User: The target is the selenocysteine-specific elongation factor from Gammaproteobacteria.

Target sequence: MWDKVDALLGDEPWWVRDLAKETGEEEQAMRQLLRSAAQQGLVTAILKDRYYRNDRLQTFADLIRELDQTHGATNAADFRDRLGVGRKLAIQILEYFDKTGFTRRRGNDHLLRDKALFTPSR

Starting minibinder: MEEPRRLFQAVLREFSEALASAKSDGEMEEIYERYREIFQRLIREAESEEERRLALRHYNLLAQNWWLELINN

Co-folded model of the target and the binder:
Amino acid sequence: MWDKVDALLGDEPWWVRDLAKETGEEEQAMRQLLRSAAQQGLVTAILKDRYYRNDRLQTFADLIRELDQTHGATNAADFRDRLGVGRKLAIQILEYFDKTGFTRRRGNDHLLRDKALFTPSR
Amino acid sequence: MEEPRRLFQAVLREFSEALASAKSDGEMEEIYERYREIFQRLIREAESEEERRLALRHYNLLAQNWWLELINN
């Protein structure tokens, strides 16, 4: 089952129900699969039941480092525009990084805090 | 390399067990900060670049498992 999900995930976030529908699997079985994959570090639930592939999430962390290096912070609007996603999703991604301790929020800016988290693999 | 991997996995299991026993959001945050400090030390004390990268990957898992517990609360 994971091999089918792995092939579908790509760069877009997916809802559990949509993955279940696309693979022909039961929704609860899909939910359990994705929770296990998250514990193994393959995916991250950016919202309950909505998952990104962790390789994609790493590109968000890399962008946050770039913006912090060049501008001293990550501004939420710039982050959204660079990703080409909606405002709500961009804020949800930044809140994830705040909660991990990678960044901390100061108004509309997110400041790099723990540089050891989400280091680039290369 | 198998010995550091087993150590890092054991630390993550201890973290998960400690979180499961936490009785307040404040206690959960204290546990997370304690295990962040443990991983920061493991990264600093790594004896090879390969071990350091493995520790960094498990540090990412710590943060991701913490988030998974937060959104399931």
């Amino acid at each position: 089952m994971w091999d089918k999900v792995d092939a579908l995930l790509g760069d877009e976030p997916w809802w559990v129900r949509d993955l279940a529908k696309e693979t022909g699997e039961e929704e609860q079985a899909m939910r359990q699969l994705l929770r296990s994959a998250a514990q193994q570090g393959l995916v991250t639930a950016i919202l309950k039941d909505r998952y990104y592939r962790n390789d994609r999430l790493q590109t968000f962390a890399d962008l946050i480092r770039e913006l912090d290096q060049t501008h001293g912070a990550t501004n939420a609007a710039d982050f959204r525009d660079r990703l080409g996603v909606g405002r709500k999703l961009a804020i949800q991604i930044l809140e994830y990084f705040d909660k991990t301790g990678f960044t901390r929020r100061r108004g509309n800016d997110h400041l790099l805090r723990d540089k050891a988290l989400f280091t680039p693999s290369r | 390399m198998e010995e550091p991997r087993r150590l890092f996995q054991a630390v993550l299991r201890e973290f998960s067990e400690a979180l499961a026993s936490a009785k307040s959001d404040g206690e959960m945050e204290e546990i997370y900060e304690r295990y962040r400090e443990i991983f920061q030390r493991l990264i600093r004390e790594a004896e090879s670049e390969e071990e350091r990268r493995l520790a960094l990957r498990h540090y990412n898992l710590l943060a991701q498992n913490w988030w998974l517990e937060l959104i399931n609360n």

None of these binders has been made or tested, so all structures and binding effects are predictions.

What does W67→F do in the binder's third helix?

Advisor: The modelled interaction gets stronger, and this variant becomes the template for further mutations. Tryptophan hydrogen-bonds to the backbone of target A45 and rests against Y96 and K99. Phenylalanine gives up that bond but packs against target A45 and I46 as well as Y96 and K99, while binder I71 shifts from target A45 to L47. The smaller ring probably fits this largely nonpolar patch better.

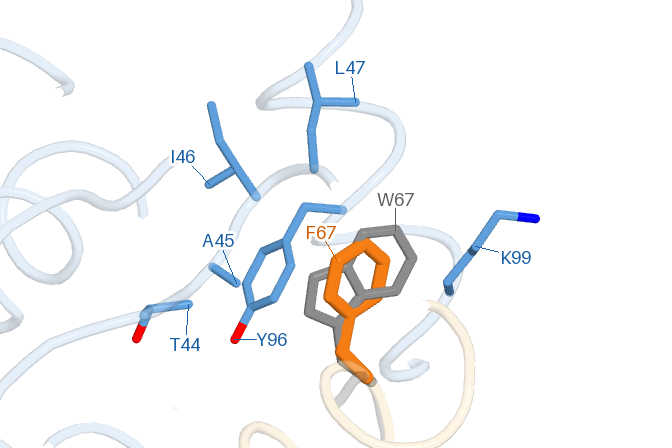
W67→F beside target A45, I46, Y96 and K99, with the old side chain gray, the new one orange and target residues blue. These views use one predicted model apiece and draw its polar contacts as dashes; a bond that most other predictions lack is treated as absent in the text.

User: What about Q64→W with N65→I?

Advisor: The pair is predicted to bind much more weakly, so the template stays. Binder Q64 hydrogen-bonds to target T44 and N54, whereas tryptophan spreads over G41, T44, N54 and F118 without those bonds. Binder position 65 goes from grazing the target to having no lasting contact. Covering polar groups without bonding to them may be costly, though neither mutation is isolated.

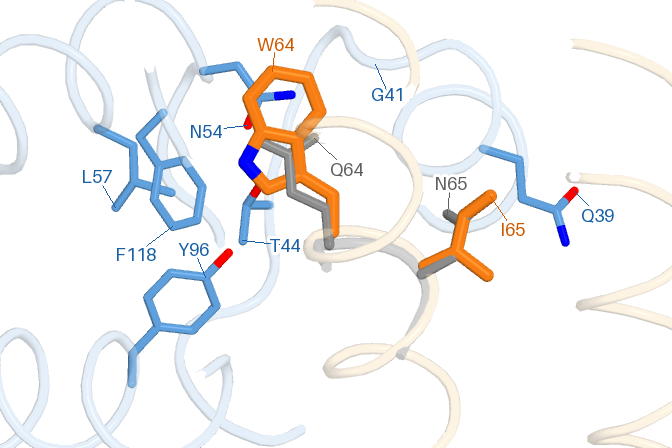
Q64→W and N65→I, with target Q39, G41, T44, N54 and F118.

User: And Q64→R together with F67→L?

Advisor: This step scores far below the template. Arginine trades the hydrogen bonds to target T44 and N54 for one to Q58. Leucine still touches target Y96 and K99 but no longer reaches A45 or I46, and binder L70 loses target K99. Either mutation could account for the drop.

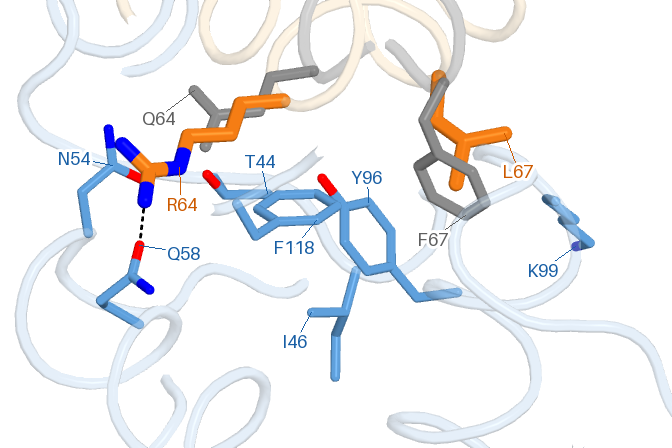
Q64→R and F67→L, with target T44, I46, N54, Q58, Y96 and K99.

User: How do L61→P and L68→M fare?

Advisor: They bring a large predicted loss. In the template, binder L61 only brushes target A38 through G41, and binder L68 lies against target R35. The variant cannot be placed reliably, so its contacts are unknown. Proline lacks the backbone NH that a helix needs, so it may disrupt the binder's third helix.

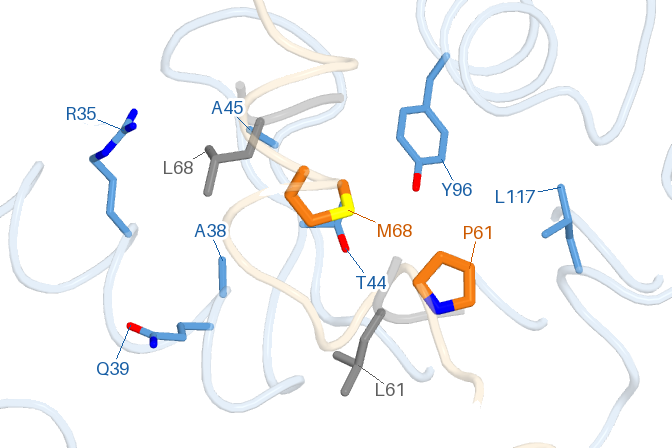
L61→P and L68→M, with target R35, A38 and Q39.

User: What happens with R53→N?

Advisor: Predicted binding is about the same, and the template is kept. The arginine, in the binder's third helix, has no persistent partner on the target, and asparagine merely skims target R122, so little seems to be at stake.

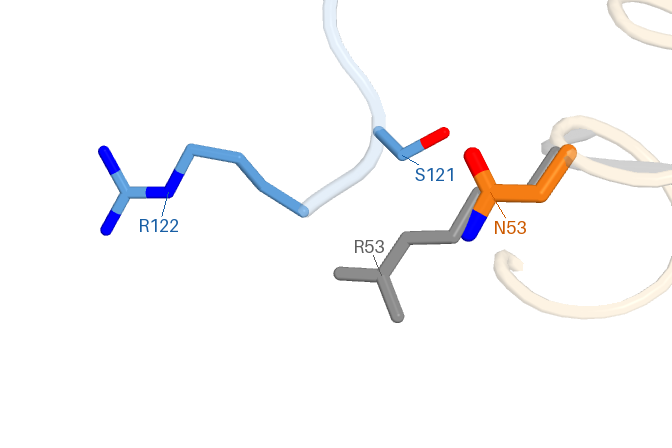
R53→N near target S121 and R122.

User: What do N60→R and L70→Q do together?

Advisor: The modelled interaction gets much weaker. Binder N60 sits against target F118 and hydrogen-bonds to its backbone. Arginine keeps the packing but bonds to target Q58 instead. Binder L70 leans on target K99, which glutamine hardly reaches. The lost backbone bond and the lost nonpolar contact could both contribute.

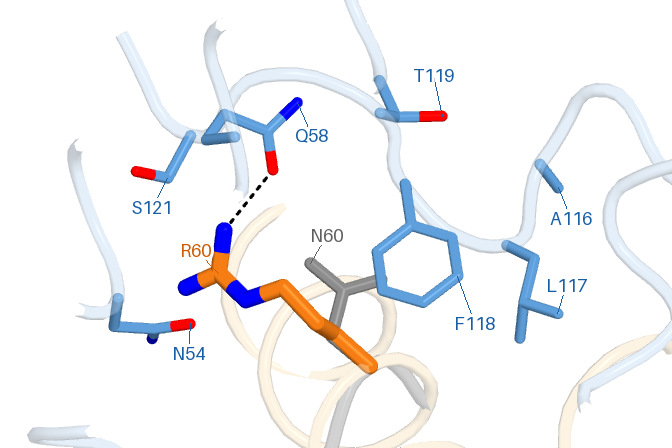
N60→R, with target Q58, L117, F118 and T119.

User: How about Y32→L with I71→Q?

Advisor: The combination is predicted to be very harmful. Y32, in the binder's second helix, packs against target T100 and hydrogen-bonds to its backbone, and leucine does neither. Glutamine at 71 keeps target L47, adding a bond to its backbone and contact with K48. Binder R36 gains a bond to the target's T100 backbone, but binder R36 and Q40 lose their polar links to target D114, and binder L70 loses target K99. Weaker anchoring of the second helix is a plausible cause.

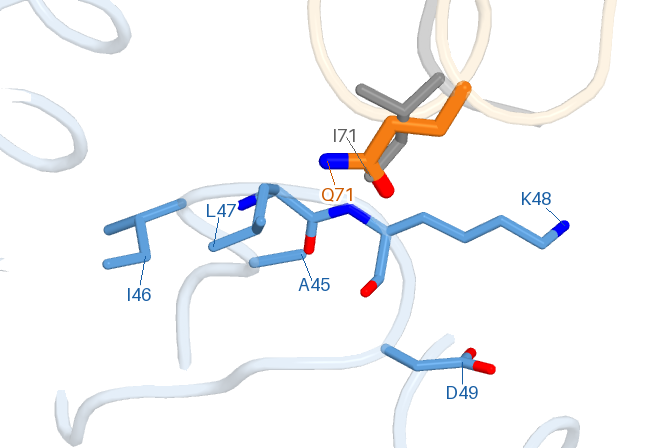
I71→Q beside target L47 and K48.

User: And F67→Y plus I71→V?

Advisor: These are predicted to be harmless but bring no gain, so the template stands. Tyrosine keeps the phenylalanine's packing partners and adds a hydrogen bond to the backbone of target I46. Valine holds on to target L47 and also touches K48, while binder A63 loses target L117. A single aromatic ring seems to suit position 67, with or without a hydroxyl.

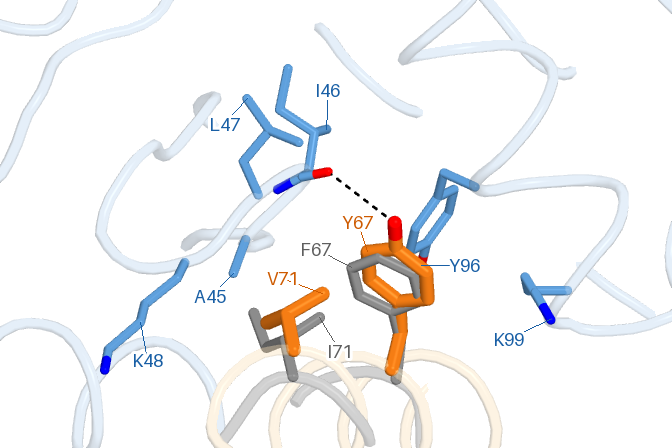
F67→Y and I71→V, with target A45, I46, L47, K48, Y96 and K99.

User: What comes of I43→R and A63→S?

Advisor: The variant scores far below the template. I43, in the binder's second helix, only grazes target A116, while binder A63 nestles against target T100 and L117. No dependable binding arrangement emerges for the variant. A hydroxyl in that snug spot or a new charge at 43 might be unfavorable, but this is conjecture.

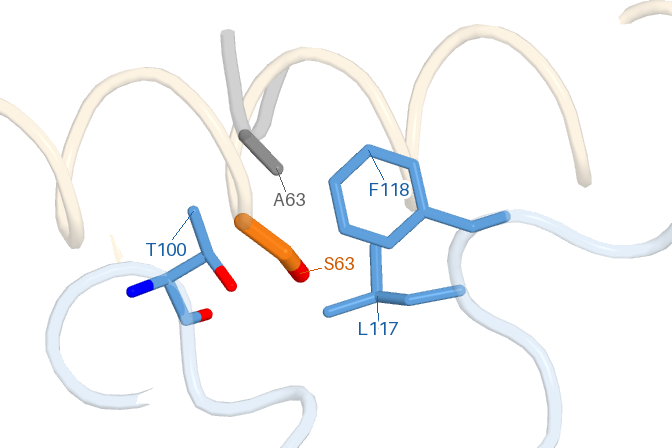
A63→S, with the variant laid onto the template's pose beside target T100, L117 and F118.

User: What about W66→Q with F67→L?

Advisor: Much weaker binding is predicted. Binder W66 hydrogen-bonds to the backbone of target K99, whereas glutamine makes only glancing contact. Leucine again gives up target A45 and I46, and binder A63 and L70 lose target L117 and K99, respectively. Both steps with leucine at 67 fare badly, which suggests the ring matters, although each includes another mutation.

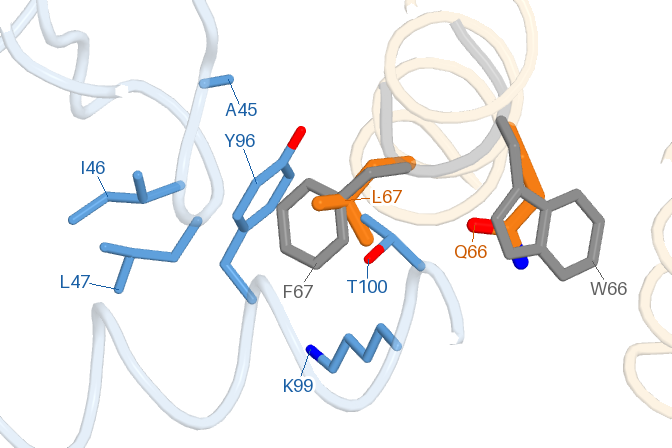
W66→Q and F67→L, with target A45, I46, Y96 and K99.

User: How does Q9→E combined with F67→W compare?

Advisor: It is a predicted loss. Position 9, in the binder's first helix, makes no regular target contact with either side chain. Tryptophan regains its bond to the backbone of target A45 but loses the packing on that residue. Binder L68 picks up target A38, and binder A63 lets go of target L117. This agrees with the first step, where fit seems to outweigh the extra bond.

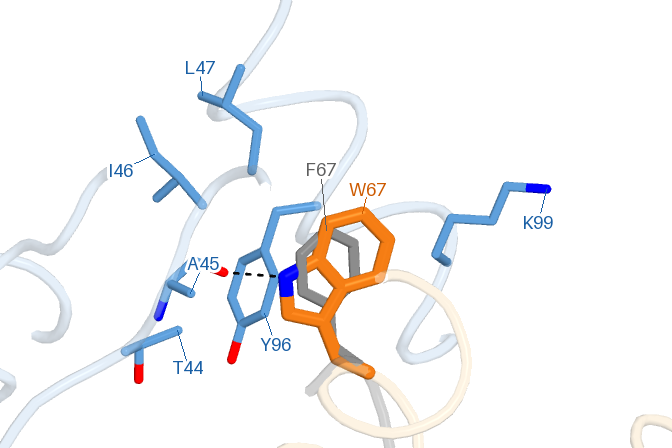
F67→W among target A45, I46, Y96 and K99.

User: What does L56→M do alone?

Advisor: The modelled interaction gets weaker. L56, in the binder's third helix, touches A116 and T119 in a target loop, and methionine retains only T119. Elsewhere, binder E33 gains a salt bridge to target R113, while binder I71 loses target L47. The reduced packing may explain the result.

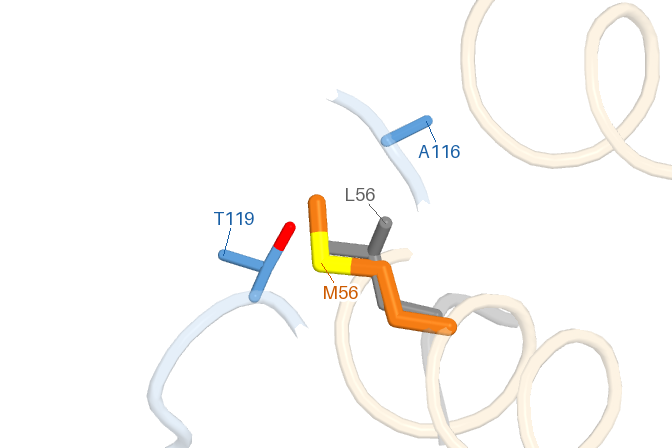
L56→M beside target A116 and T119.

User: And A63→E with I71→T?

Advisor: A large predicted loss follows. The binder's alanine fits against target T100 and L117, and its isoleucine against target L47, but the variant's placement is too uncertain to assign contacts. Both steps that put a larger, polar residue at 63 end this way, hinting that room is limited there, though neither isolates the position.

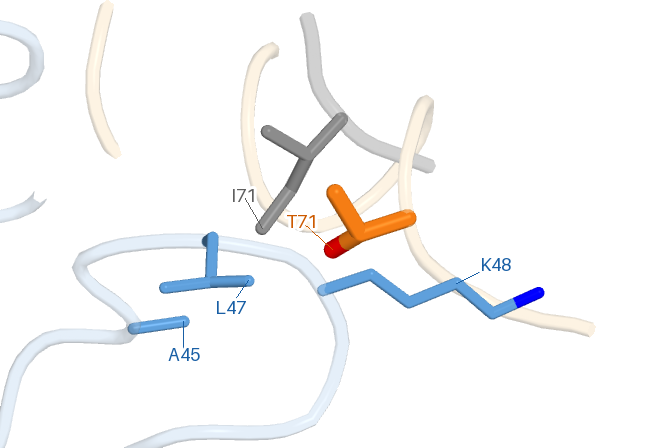
I71→T, with target A45, L47 and K48.

User: How does L56→E turn out?

Advisor: It scores about level with the template, which keeps its leucine. Glutamate packs against target T119 and hydrogen-bonds to it, and binder E33 again pairs with target R113. Like methionine, it loses target A116, so that contact looks dispensable. The new bond may compensate, and this time binder I71 stays on target L47.

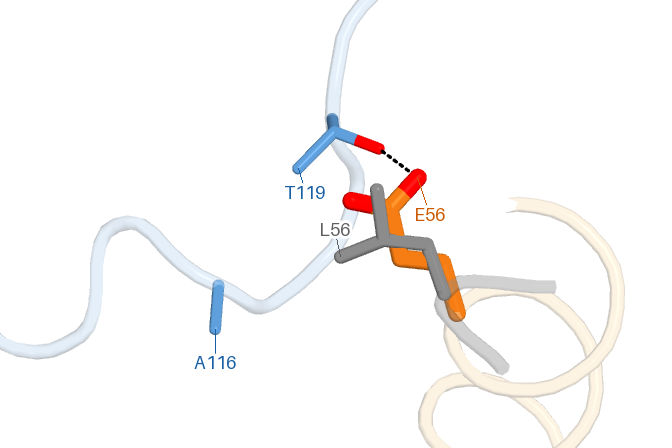
L56→E beside target A116 and T119.

User: What is the effect of N60→H?

Advisor: It is predicted to bind far more weakly. Histidine preserves the asparagine's packing and backbone bond with target F118, and adds contact with L117 and T119 and a bond to the T119 backbone. These contacts do not explain the loss, though the ring may be too bulky here.

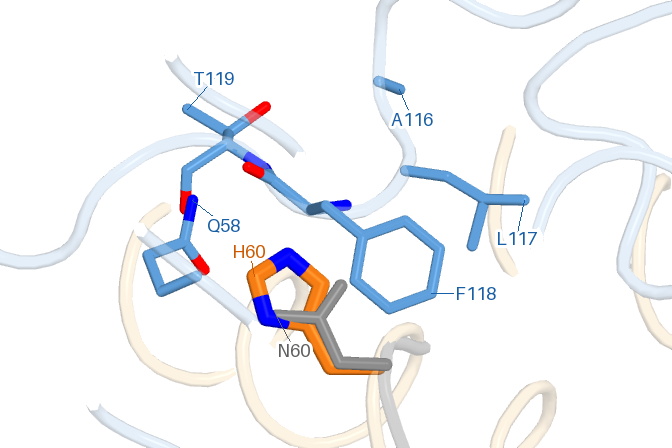
N60→H, with target L117, F118 and T119.

User: What about N60→T with N73→S?

Advisor: This variant is predicted to bind more tightly, and both mutations enter the template. Threonine makes the same packing and backbone bond with target F118 as asparagine, while the binder's terminal residue 73 has no settled target contact before or after. The contacts leave the gain unexplained. A better fit of the compact threonine is plausible, but its effect is not separated from the serine's.

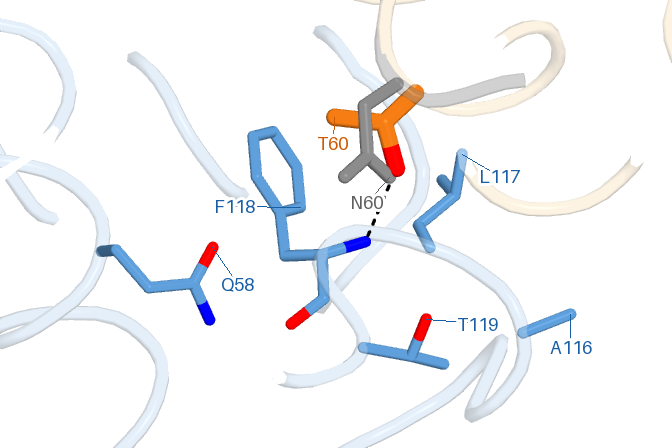
N60→T, with target L117, F118 and T119.

User: What does I31→L do?

Advisor: It is predicted to be neutral and is not carried forward. Neither side chain engages the target from this spot in the binder's second helix. Elsewhere, binder W66 swaps its bond to target K99 for packing, binder F67 loses target A45, and binder R36 is no longer close to the like-charged target R113, with no apparent net effect.

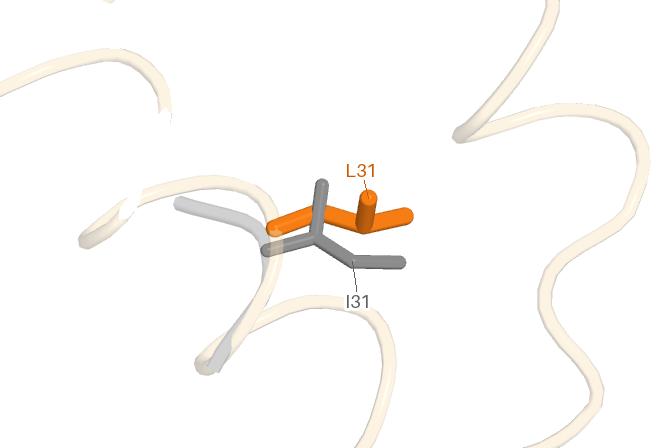
I31→L, with no target residue close enough to draw.

User: And A10→G?

Advisor: The modelled interaction is essentially unchanged, and the template keeps alanine. Glycine can loosen a helix, but neither residue makes lasting target contact from this position in the binder's first helix.

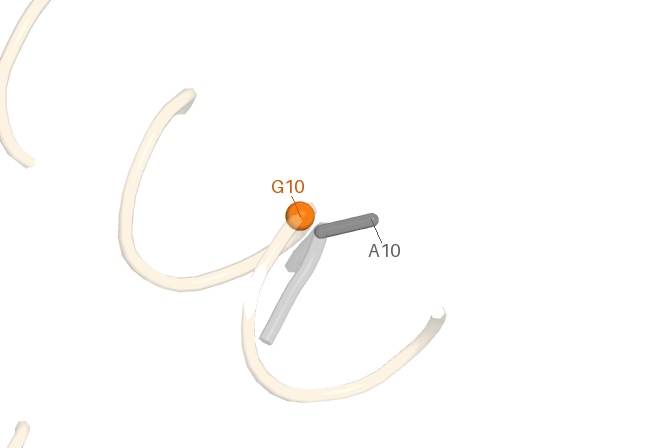
A10→G, with no target residue near enough to show.

User: Which design comes out best overall?

Advisor: The one carrying W67→F, N60→T and N73→S. It scores far above the starting binder, and its interface is predicted with confidence.

Its sequence: MEEPRRLFQAVLREFSEALASAKSDGEMEEIYERYREIFQRLIREAESEEERRLALRHYTLLAQNWFLELINS

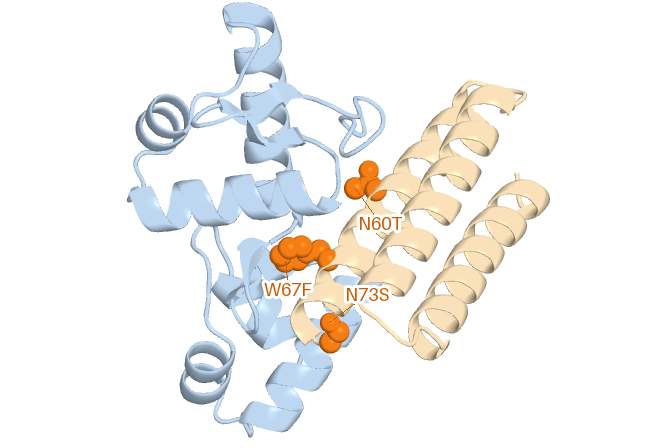
The whole final complex, with the target pale blue, the binder pale orange and the side chains from W67→F, N60→T and N73→S as orange spheres.

User: What does this target want from a binder?

Advisor: The predictions favor an interface carried mainly by the binder's third helix. At binder 67 they favor a single aromatic ring against target A45, I46, Y96 and K99, with a branched nonpolar residue at binder 71 on target L47. Binder 60 does best with a compact polar side chain that bonds to the target's F118 backbone. Binder 56 accepts leucine or glutamate beside target T119.

Paired mutations suggest, less firmly, keeping binder A63 small against target T100 and L117, binder Q64 bonded to target T44, and binder W66 and L70 on target K99. They also support the second helix's anchors, binder Y32 on target T100 and binder R36 paired with target D114.

The predictions disfavor histidine at binder 60, methionine at 56 and tryptophan at 67. From paired changes, they also caution against arginine at 60, proline at 61, larger polar residues at 63, tryptophan or arginine at 64, and leucine at 67. Extra contacts or hydrogen bonds alone do not ensure a predicted gain, and a side chain's fit to its site appears to matter more.